The target is a BLUF domain-containing protein from Vibrio; BLUF domains sense blue light through a bound flavin. The binder is a nanobody, a single antibody domain that usually grips with three loops, CDR1, CDR2 and CDR3. Residues are numbered straight along each chain shown. Every structure and every binding outcome here is computed, not measured, and may prove mistaken.

Target: MFLVRLIYASTVCDNLTQNDIEELLSISKKNNASVGVTGLLLFSQDYFLQCLEGSRSQVNAIYQHILNDRRHKKVILLEYTEVAEREFGEWSMGYVPNIELTSPVNLRYSSSKHFDPYNMSGESAHKLLVHLRKVVNIA

Starting design: QVQLQESGGGLVQAGGSLRLSCAASGNNIIFSSMGWYRQAPGKEREFVAGIGLLRTDYADSVKGRFTISRDNAKNTVYLQMNSLKPEDTAVYYCAAREFDTGETYWGQGTQVTVSS

Folding the sequences together gives this model.
Amino acid sequence: MFLVRLIYASTVCDNLTQNDIEELLSISKKNNASVGVTGLLLFSQDYFLQCLEGSRSQVNAIYQHILNDRRHKKVILLEYTEVAEREFGEWSMGYVPNIELTSPVNLRYSSSKHFDPYNMSGESAHKLLVHLRKVVNIA
Amino acid sequence: QVQLQESGGGLVQAGGSLRLSCAASGNNIIFSSMGWYRQAPGKEREFVAGIGLLRTDYADSVKGRFTISRDNAKNTVYLQMNSLKPEDTAVYYCAAREFDTGETYWGQGTQVTVSS
């Protein structure tokens, strides 16, 4: 079975509410678990950064839904590659709250003390997400 | 400018029930968690119950008796306290942690007194 890793960034639409976040996380966890997709979501009021791991067909199907989701816009693909093993396999959907994006963490993986995933390489975004595994909040 | 306002405290006999409420003021604030702590006289403040984005947690001493819930339309968290015991007597504090800043806001507290 070919495993793929997909990393994308996007801009959170205005008016994202508590209910929107809870709904997004709940639905993502359910849908990912049903098709063997694992991953990590990093989000703030301004940006989403997400990694997905799974079969090519299932990751592609989930990414199509992500592209059509009205809760964000300006989706860019930072990485899509075949991988030998999962790095986020413990979670159908893990999430990392914005508070974990401190200036030292941002400076470790980018040239800015502020989180801006549009100015990160796919490799830097990948390493950031791997670093943040230790602070994941799980449903 | 987030303010938390508790209500629902009071005097109740052992075995009785109370429902605490905590309303958060403020527009378009997302909380990563909201919850309840309590402090009995001469003791440290202790965790009672919390509700995050995807999970709820309870202190062992209240599991099965207390239930936390949230109404996001009202920015309000509730603590349903059943089968109350004298050792539940304390000041109950609401706490909420803002998602973006990580800042924790505290209410002023509401007294719960359980008489035998």
């Amino acid at each position: 079975m070919f495993l793929v890793r997909l990393i994308y960034a996007s801009t959170v639409c205005d008016n994202l509410t508590q209910n929107d976040i809870e709904e997004l996380l709940s639905i993502s966890k359910k849908n990912n678990a049903s098709v063997g997709v694992t991953g990590l979501l990093l989000f703030s009021q301004d940006y989403f950064l997400q990694c997905l791991e799974g079969s090519r067909s299932q990751v592609n199907a989930i990414y199509q839904h992500i592209l059509n989701d009205r809760r964000h816009k300006k989706v860019i693909l930072l990485e899509y590659t075949e991988v030998a093993e999962r790095e986020f396999g413990e979670w159908s959907m893990g999430y990392v709250p914005n508070i974990e994006l401190t200036s030292p963490v941002n400076l470790r993986y980018s040239s800015s003390k502020h989180f801006d995933p549009y100015n990160m390489s796919g490799e830097s975004a990948h390493k950031l997400l791997v670093h943040l595994r230790k602070v994941v909040n799980i449903a | 400018q987030v303010q938390l306002q508790e209500s629902g405290g009071g005097l109740v006999q052992a075995g009785g029930s109370l429902r605490l409420s905590c309303a958060a003021s403020g527009n378009n604030i997302i909380f990563s968690s909201m919850g309840w702590y309590r402090q009995a006289p001469g003791k440290e403040r202790e965790f009672v119950a919390g509700i995050g984005l995807l999970r709820t947690d309870y202190a062992d001493s209240v599991k099965g008796r207390f239930t936390i819930s949230r109404d996001n339309a009202k920015n309000t968290v509730y603590l349903q306290m059943n089968s109350l015991k004298p050792e539940d007597t304390a000041v109950y504090y609401c706490a909420a942690r803002e998602f973006d800043t990580g800042e924790t806001y505290w209410g002023q507290g509401t007294q719960v007194t359980v008489s035998s």

The starting design has no settled seat on the target: the model offers no placement firm enough to say which residues touch. Each trial below changes the best design so far, so try to guess the result before reading the solution.

### Trial 1: S32Q

Problem: Ser32 sits in CDR1, and its contacts cannot be read because the pose is unsettled. What happens when this small polar residue becomes the longer, still polar glutamine?

Solution: The variant is predicted to bind about as well as the starting design, which stays the best design so far. Gln32 has no readable contacts either, so the model gives no structural reason.

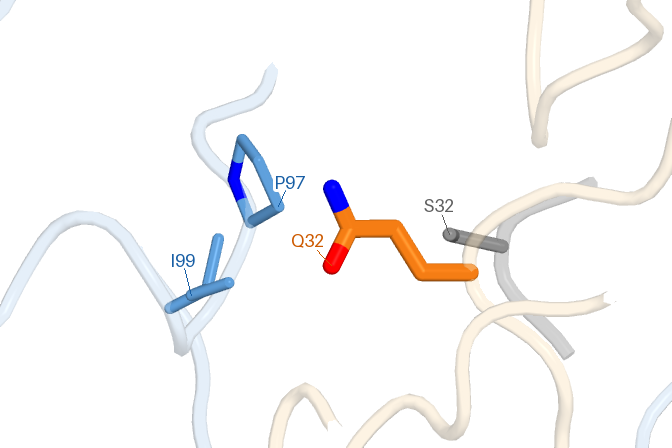
Close-up of S32Q, with the old side chain in gray, the new one in orange, and target residues Pro97 and Ile99 in blue. Only one of the repeated predictions is pictured each time, with dashes for its possible hydrogen bonds; a bond that most other predictions lack is treated as absent in the text.

### Trial 2: L53F

Problem: Leu53 lies in CDR2, again without a readable contact. Does phenylalanine, greasy like leucine but larger and aromatic, serve better?

Solution: The variant is a better predicted binder and becomes the best design so far, so Phe53 is carried forward. Phe53 now rests against the target's Ile21, Glu22, Leu25 and Tyr95. A likely reason is that its broad, greasy ring suits a patch rich in nonpolar and aromatic surface.

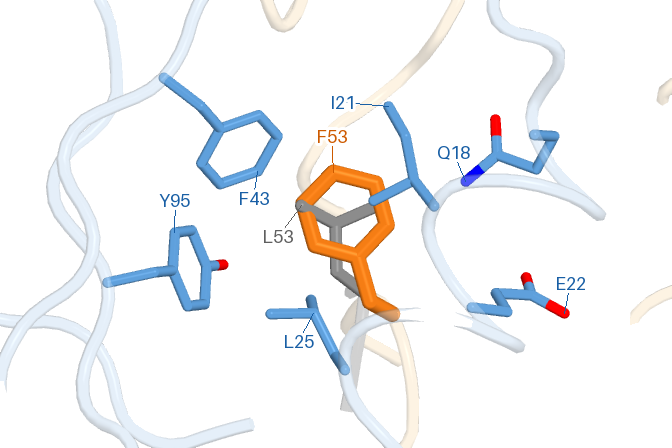
Close-up of L53F, showing target residues including Ile21, Glu22, Leu25 and Tyr95.

### Trial 3: I30F/F53I/R55F

Problem: In CDR1, Ile30 packs against the target's Thr17. In CDR2, Phe53 covers Ile21, Glu22, Leu25 and Tyr95, while Arg55 lightly grazes Ile138 and Ala139. Can the interface take a ring at 30, lose one at 53, and swap a charge for a ring at 55?

Solution: This triple substitution is expected to reduce affinity greatly, and the best design so far is kept. The binder loses its defined placement, so no new contacts can be read. Losing the aromatic ring at 53 may contribute, but the three changes cannot be separated.

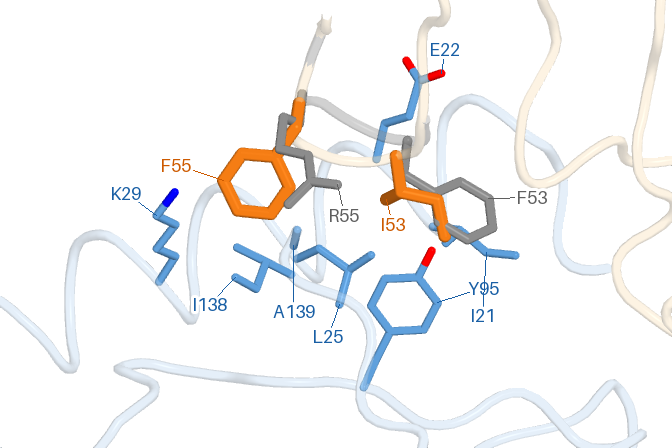
Close-up of F53I and R55F, with the variant laid onto the earlier design's pose, near target residues including Leu25, Tyr95 and Ala139.

### Trial 4: I29V/F99I/G102M

Problem: Ile29 in CDR1 only brushes the target's Gln18. In CDR3, Phe99 packs against Phe43 and Pro97, and Gly102 lightly meets Ile99. What follows from trimming 29, removing the ring at 99 and adding a long side chain at 102?

Solution: Binding is predicted to diminish sharply, and the best design so far does not change. No reliable contacts remain to compare. Isoleucine lacks the aromatic face of Phe99, which may matter beside Phe43, though the trial does not isolate that substitution.

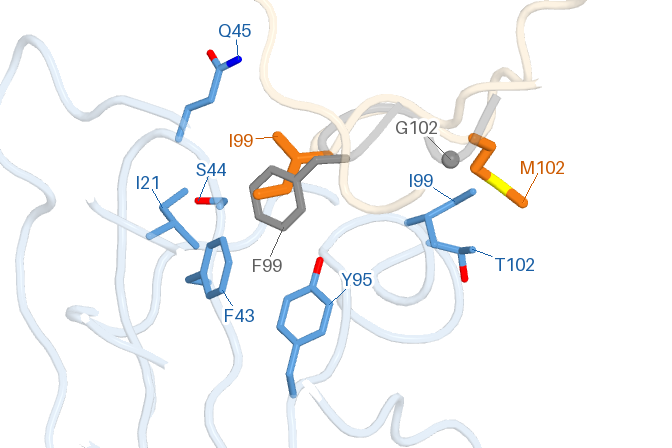
Close-up of F99I and G102M, with target residues including Phe43, Tyr95 and Ile99.

### Trial 5: I30V/S32Q/D100M

Problem: Ile30 packs on the target's Thr17, Ser32 lightly touches Tyr95, and Asp100 in CDR3 skims Gln45, Asn98 and Ile99. What do a slimmer residue at 30, a longer polar one at 32 and an uncharged, greasy one at 100 do together?

Solution: The combination is predicted to boost binding, so all three substitutions are carried forward in the new best design so far. Val30 packs on Thr17, Gln18 and Ile21. Gln32 packs on Tyr95 and hydrogen-bonds to Asn137. Met100 packs on Ser44 and Asn98, and its backbone hydrogen-bonds to Asn98. The unchanged Phe99 also gains Tyr95. Glutamine's extra length probably helps it reach Asn137, but the gain belongs to the set as a whole.

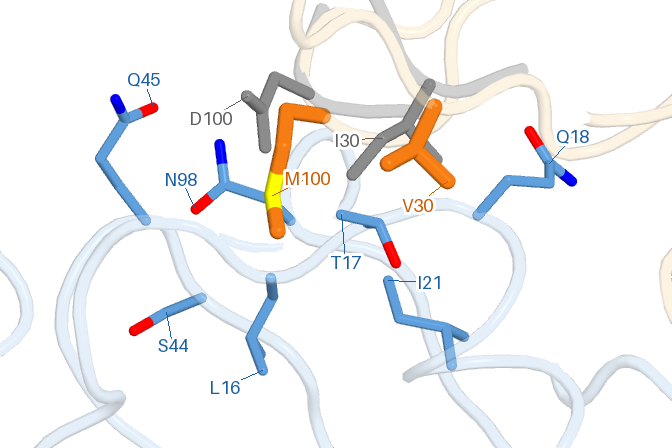
Close-up of I30V and D100M, with target residues including Thr17, Gln18, Ile21, Ser44 and Asn98.

### Trial 6: M100H

Problem: Met100 in CDR3 packs on the target's Ser44 and Asn98, with a backbone hydrogen bond to Asn98. Can histidine, a more polar ring, take its place?

Solution: The variant is a far poorer predicted binder, and methionine stays. His100 packs on Gln45 instead, and the bond to Asn98 goes. Elsewhere, Gln32 loses Tyr95 and Asn137, and Leu54 loses Glu22. Histidine's greater polarity may suit this spot less well than methionine's greasy chain.

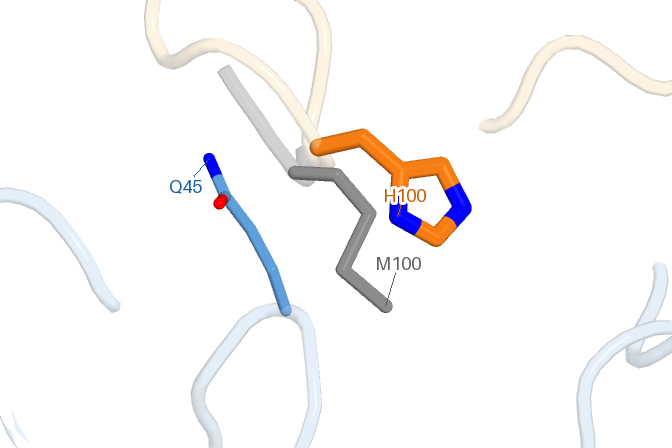
Close-up of M100H, with the old binder laid onto the new pose, beside target residue Gln45.

### Trial 7: D57K

Problem: Asp57, in CDR2, has no steady contact with the target. Does reversing its charge with lysine matter?

Solution: The variant is expected to leave affinity about the same, and the best design so far stands. Lys57 finds no steady contact either, which probably explains the small effect. The binder's Arg55 does now lie near the target's Lys29, a pairing of like charges.

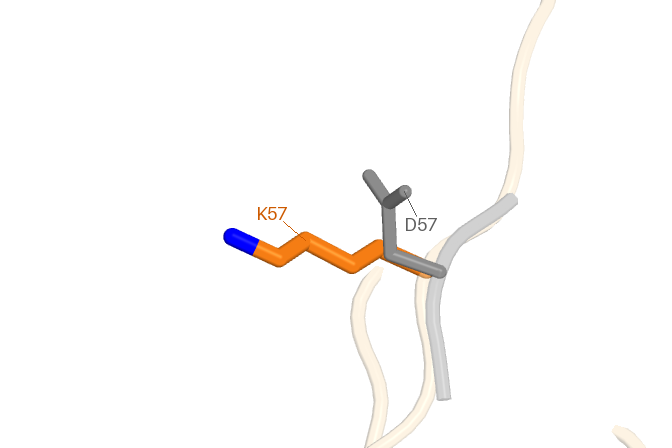
Close-up of D57K, where no target residue is close enough to be drawn.

### Trial 8: V30L

Problem: Val30 in CDR1 packs on the target's Thr17, Gln18 and Ile21. Will leucine, equally greasy but one carbon larger, fit here?

Solution: Despite the modest change, the variant is predicted to diminish binding sharply, and valine remains. The pose becomes too uncertain to read. Since isoleucine, as large as leucine, was tolerated here earlier, side-chain shape may matter as well as size.

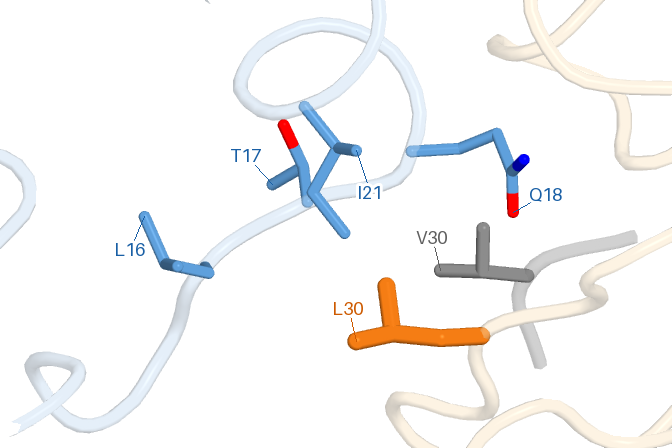
Close-up of V30L, with target residues Leu16, Thr17, Gln18 and Ile21.

### Trial 9: V30R/T101I/G102S

Problem: Val30 still covers Thr17, Gln18 and Ile21, while Thr101 and Gly102 in CDR3 each lightly touch the target's Ile99. What if 30 becomes long and charged, 101 greasier and 102 slightly larger?

Solution: This design is a far poorer predicted binder and is set aside. No dependable contacts survive in the model. Arginine's bulk and charge seem ill matched to the small contact area around Val30, but the other two substitutions may share the blame.

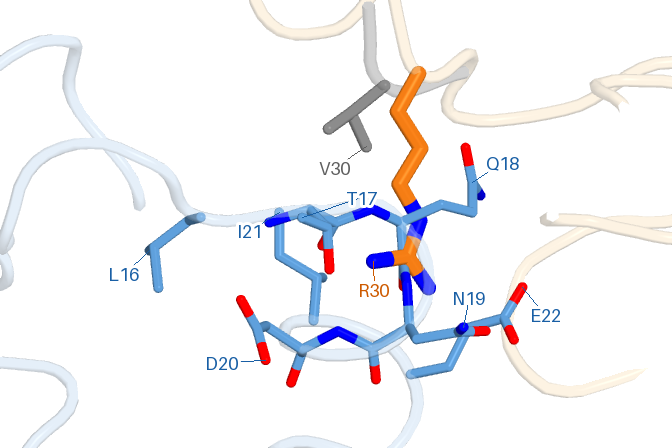
Close-up of V30R, with the variant laid onto the earlier design's pose, near target residues including Thr17, Gln18 and Ile21.

### Trial 10: V30Y/R55F/T101V

Problem: Val30 keeps its three contacts, Arg55 in CDR2 now packs on the target's Ala139, and Thr101 grazes Ile99. Could rings at 30 and 55, with valine at 101, grip better?

Solution: The opposite is predicted: the trio is expected to reduce affinity greatly, and the best design so far holds. Its placement is lost, leaving no contacts to interpret. Tyrosine is much larger than valine and may crowd position 30, though the trial cannot single it out.

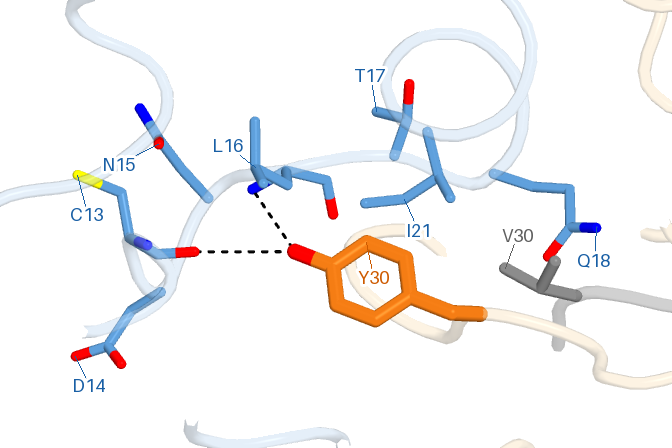
Close-up of V30Y, with target residues including Leu16, Thr17, Gln18 and Ile21.

### Trial 11: F31W/M100S/G102D

Problem: Phe31 in CDR1 makes a backbone hydrogen bond to the target's Gln18. Met100 packs on Ser44 and Asn98 and bonds to Asn98 through its backbone, and Gly102 lightly meets Ile99. What do a larger ring, a small polar residue and a negative charge bring?

Solution: Binding is predicted to diminish sharply, so none of the three is kept. Trp31 retains the backbone bond to Gln18, and Asp102 still only grazes Ile99. Ser100 shifts to Gln45, packing on it and bonding through its backbone. Phe99 gains Ser44, but Gln32 loses Tyr95 and Asn137, and Arg55 loses Ala139. Serine offers far less greasy surface than methionine, a plausible part of the loss.

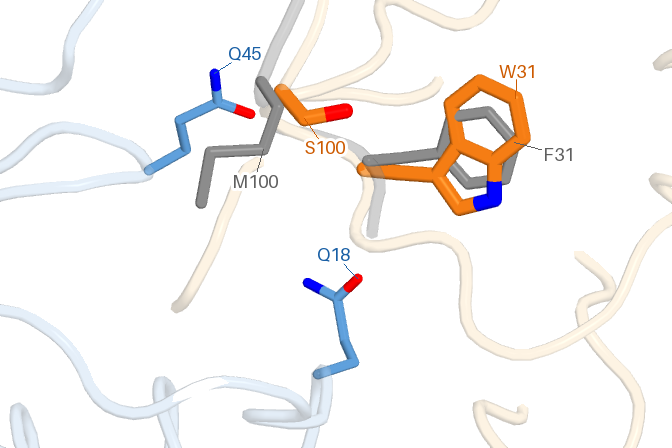
Close-up of M100S and F31W, with the old binder laid onto the new pose, near target residues Gln18 and Gln45.

### Trial 12: F31Y/L54F/F99M

Problem: Phe31 holds its backbone bond to Gln18. Leu54 in CDR2 packs on the target's Glu22, Leu25, Ser26 and Ala139, and Phe99 on Ile21, Phe43, Tyr95 and Pro97. Can these positions trade one greasy or aromatic residue for another?

Solution: Together, the substitutions make a far poorer predicted binder, and the best design so far is retained. The model no longer settles on a pose. Methionine is greasy but has no ring, which may weaken the fit at 99; the trial leaves each share unknown.

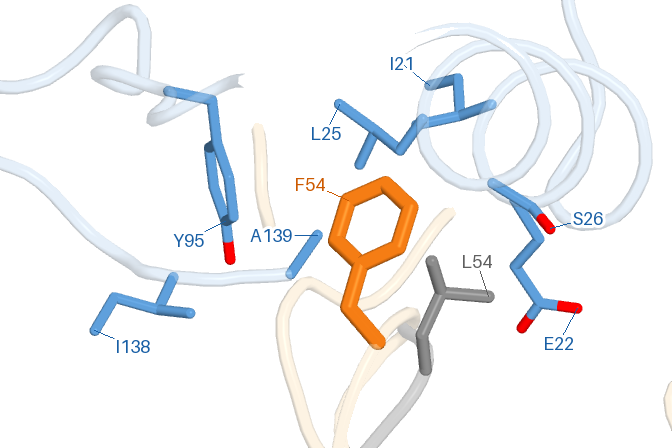
Close-up of L54F, with the variant laid onto the earlier design's pose, near target residues including Glu22, Leu25, Ser26 and Ala139.

### Trial 13: L54I/R97S/F99Y

Problem: Leu54 and Phe99 make the broad contacts just described, while Arg97 in CDR3 lightly touches the target's Ile99. Are gentler swaps at 54 and 99, plus a short residue at 97, acceptable?

Solution: The variant is expected to reduce affinity, though less severely than many others, and is not adopted. Ile54 keeps Leu25, Ser26 and Ala139 but loses Glu22, and Ser97 has no steady contact. Tyr99 packs on Phe43, Pro97 and Asn98, and its side chain hydrogen-bonds to the backbone of Phe43 and Val96. Met100 gains Gln45, yet Gln32 loses Tyr95 and Asn137. The new bonds apparently do not repay the lost contacts.

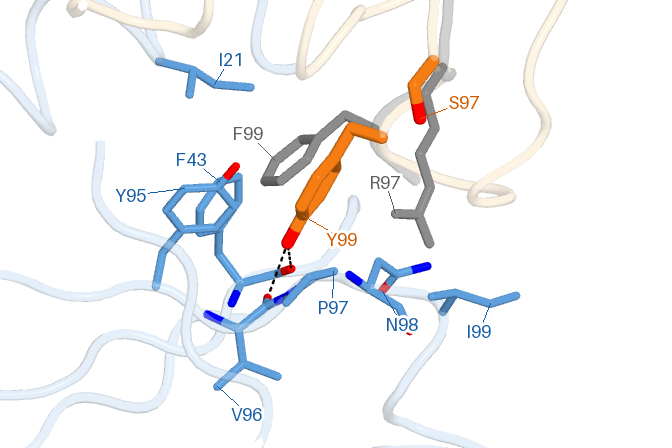
Close-up of F99Y and R97S, with target residues including Phe43, Tyr95, Val96, Pro97 and Asn98.

### Trial 14: R55Y

Problem: Arg55 in CDR2 packs on the target's Ala139. Can tyrosine replace this long, charged residue on its own?

Solution: It is predicted to diminish binding sharply, so arginine stays. Tyr55 only skims Tyr95 and Ile138. Gln32 gains Pro97 and Met100 gains Gln45, but Gln32 loses Tyr95 and Asn137, and Leu54 loses Glu22. Tyrosine's rigid ring probably cannot stand in for arginine's flexible chain.

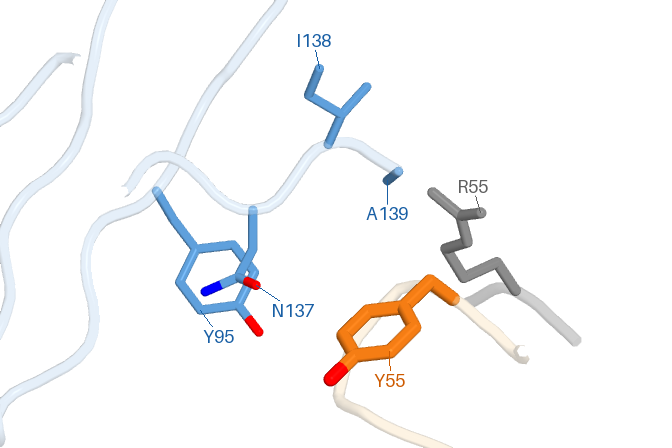
Close-up of R55Y, with target residues Tyr95, Asn137, Ile138 and Ala139.

### Trial 15: F53W/L54Y/G102A

Problem: Phe53 packs on Ile21, Glu22, Leu25 and Tyr95; Leu54 on Glu22, Leu25, Ser26 and Ala139; Gly102 just meets Ile99. Does more bulk at all three positions fill the interface better?

Solution: The larger set is a far poorer predicted binder, and the best design so far is unchanged. Its pose is too uncertain for contacts to be read. The added bulk in CDR2 may not fit, but the cause cannot be pinned to one residue.

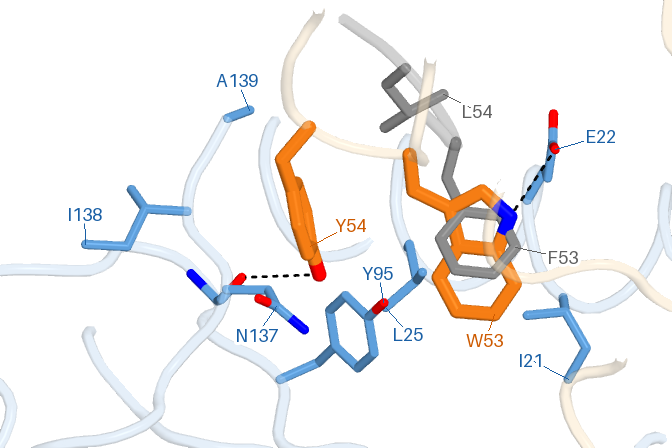
Close-up of F53W and L54Y, with target residues including Ile21, Leu25, Tyr95 and Ala139.

### Trial 16: I29Q/R97K/T101S

Problem: Ile29 brushes the target's Gln18, while Arg97 and Thr101 each lightly touch Ile99. What happens when 29 turns polar, 97 keeps its positive charge and 101 keeps its hydroxyl on a smaller frame?

Solution: The trio is predicted to boost binding, and all three substitutions are carried forward. Gln29 still only brushes Gln18, Ser101 still grazes Ile99, and Lys97 has no steady contact. These contacts do not explain the gain, and no single substitution can claim it.

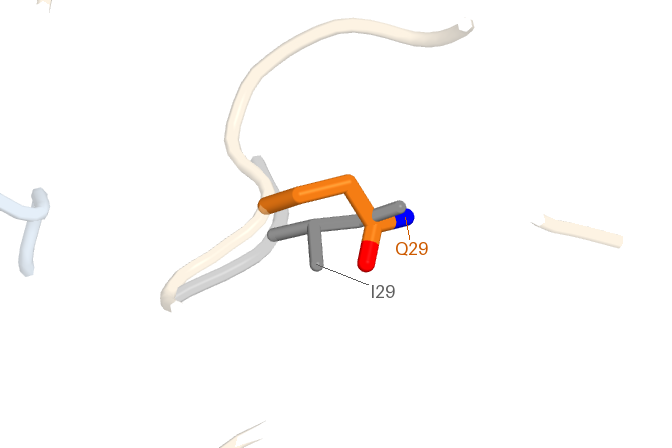
Close-up of I29Q, where no target residue is close enough to be drawn.

The design from this last trial is the best overall, and a far better predicted binder than the starting design. The model holds its interface with moderate confidence.

Final design: QVQLQESGGGLVQAGGSLRLSCAASGNNQVFQSMGWYRQAPGKEREFVAGIGFLRTDYADSVKGRFTISRDNAKNTVYLQMNSLKPEDTAVYYCAAKEFMSGETYWGQGTQVTVSS

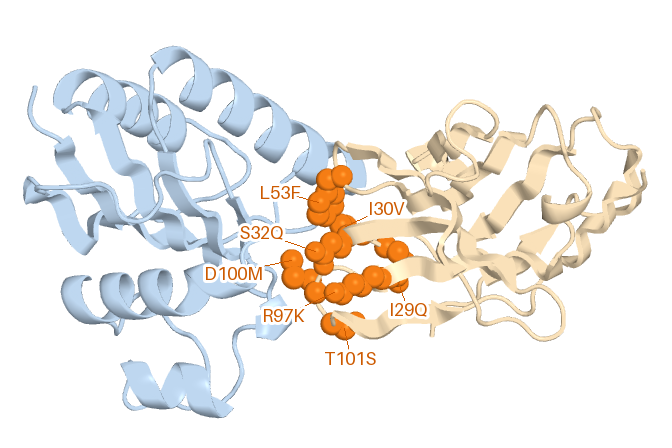
The whole final complex, with the target in pale blue, the binder in pale orange, and the side chains that differ from the start as orange spheres.

### What this target wants from a binder

The predictions favor a greasy center in CDR2 and CDR3. Phe53 covers the target's Ile21, Glu22, Leu25 and Tyr95, and its arrival in place of leucine is a gain seen in isolation. Leu54 extends that cover to Ser26 and Ala139, and Phe99 reaches Ile21, Phe43, Tyr95 and Pro97. Every replacement tried at 54 or 99 sits in a losing set, so keeping both is prudent, though neither is proven essential.

Around that center, position 30 favors compact valine: leucine alone costs much predicted binding, and arginine and tyrosine appear only in losing sets. Position 100 favors greasy methionine over histidine, and position 55 favors arginine over tyrosine, both from single substitutions. At 32, glutamine adds polar bonds to Tyr95 and Asn137, but its value seems to depend on its surroundings, since alone it made no difference at the outset.

Some contacts were never tested by substitution. Phe31 uses its backbone to reach Gln18, while in the framework Arg70 forms a salt bridge with Glu22 and Asn72 hydrogen-bonds to Asn19 and Glu22. It seems sensible to preserve them.

What to avoid is extra bulk at 30, loss of greasy surface at 100, and rings in place of Arg55. Gly102 is best left alone, as every set that changes it loses, though never by itself. The rim looks more forgiving: Asp57 tolerates a reversed charge, and 29, 97 and 101 accept glutamine, lysine and serine together, for reasons the contacts do not show.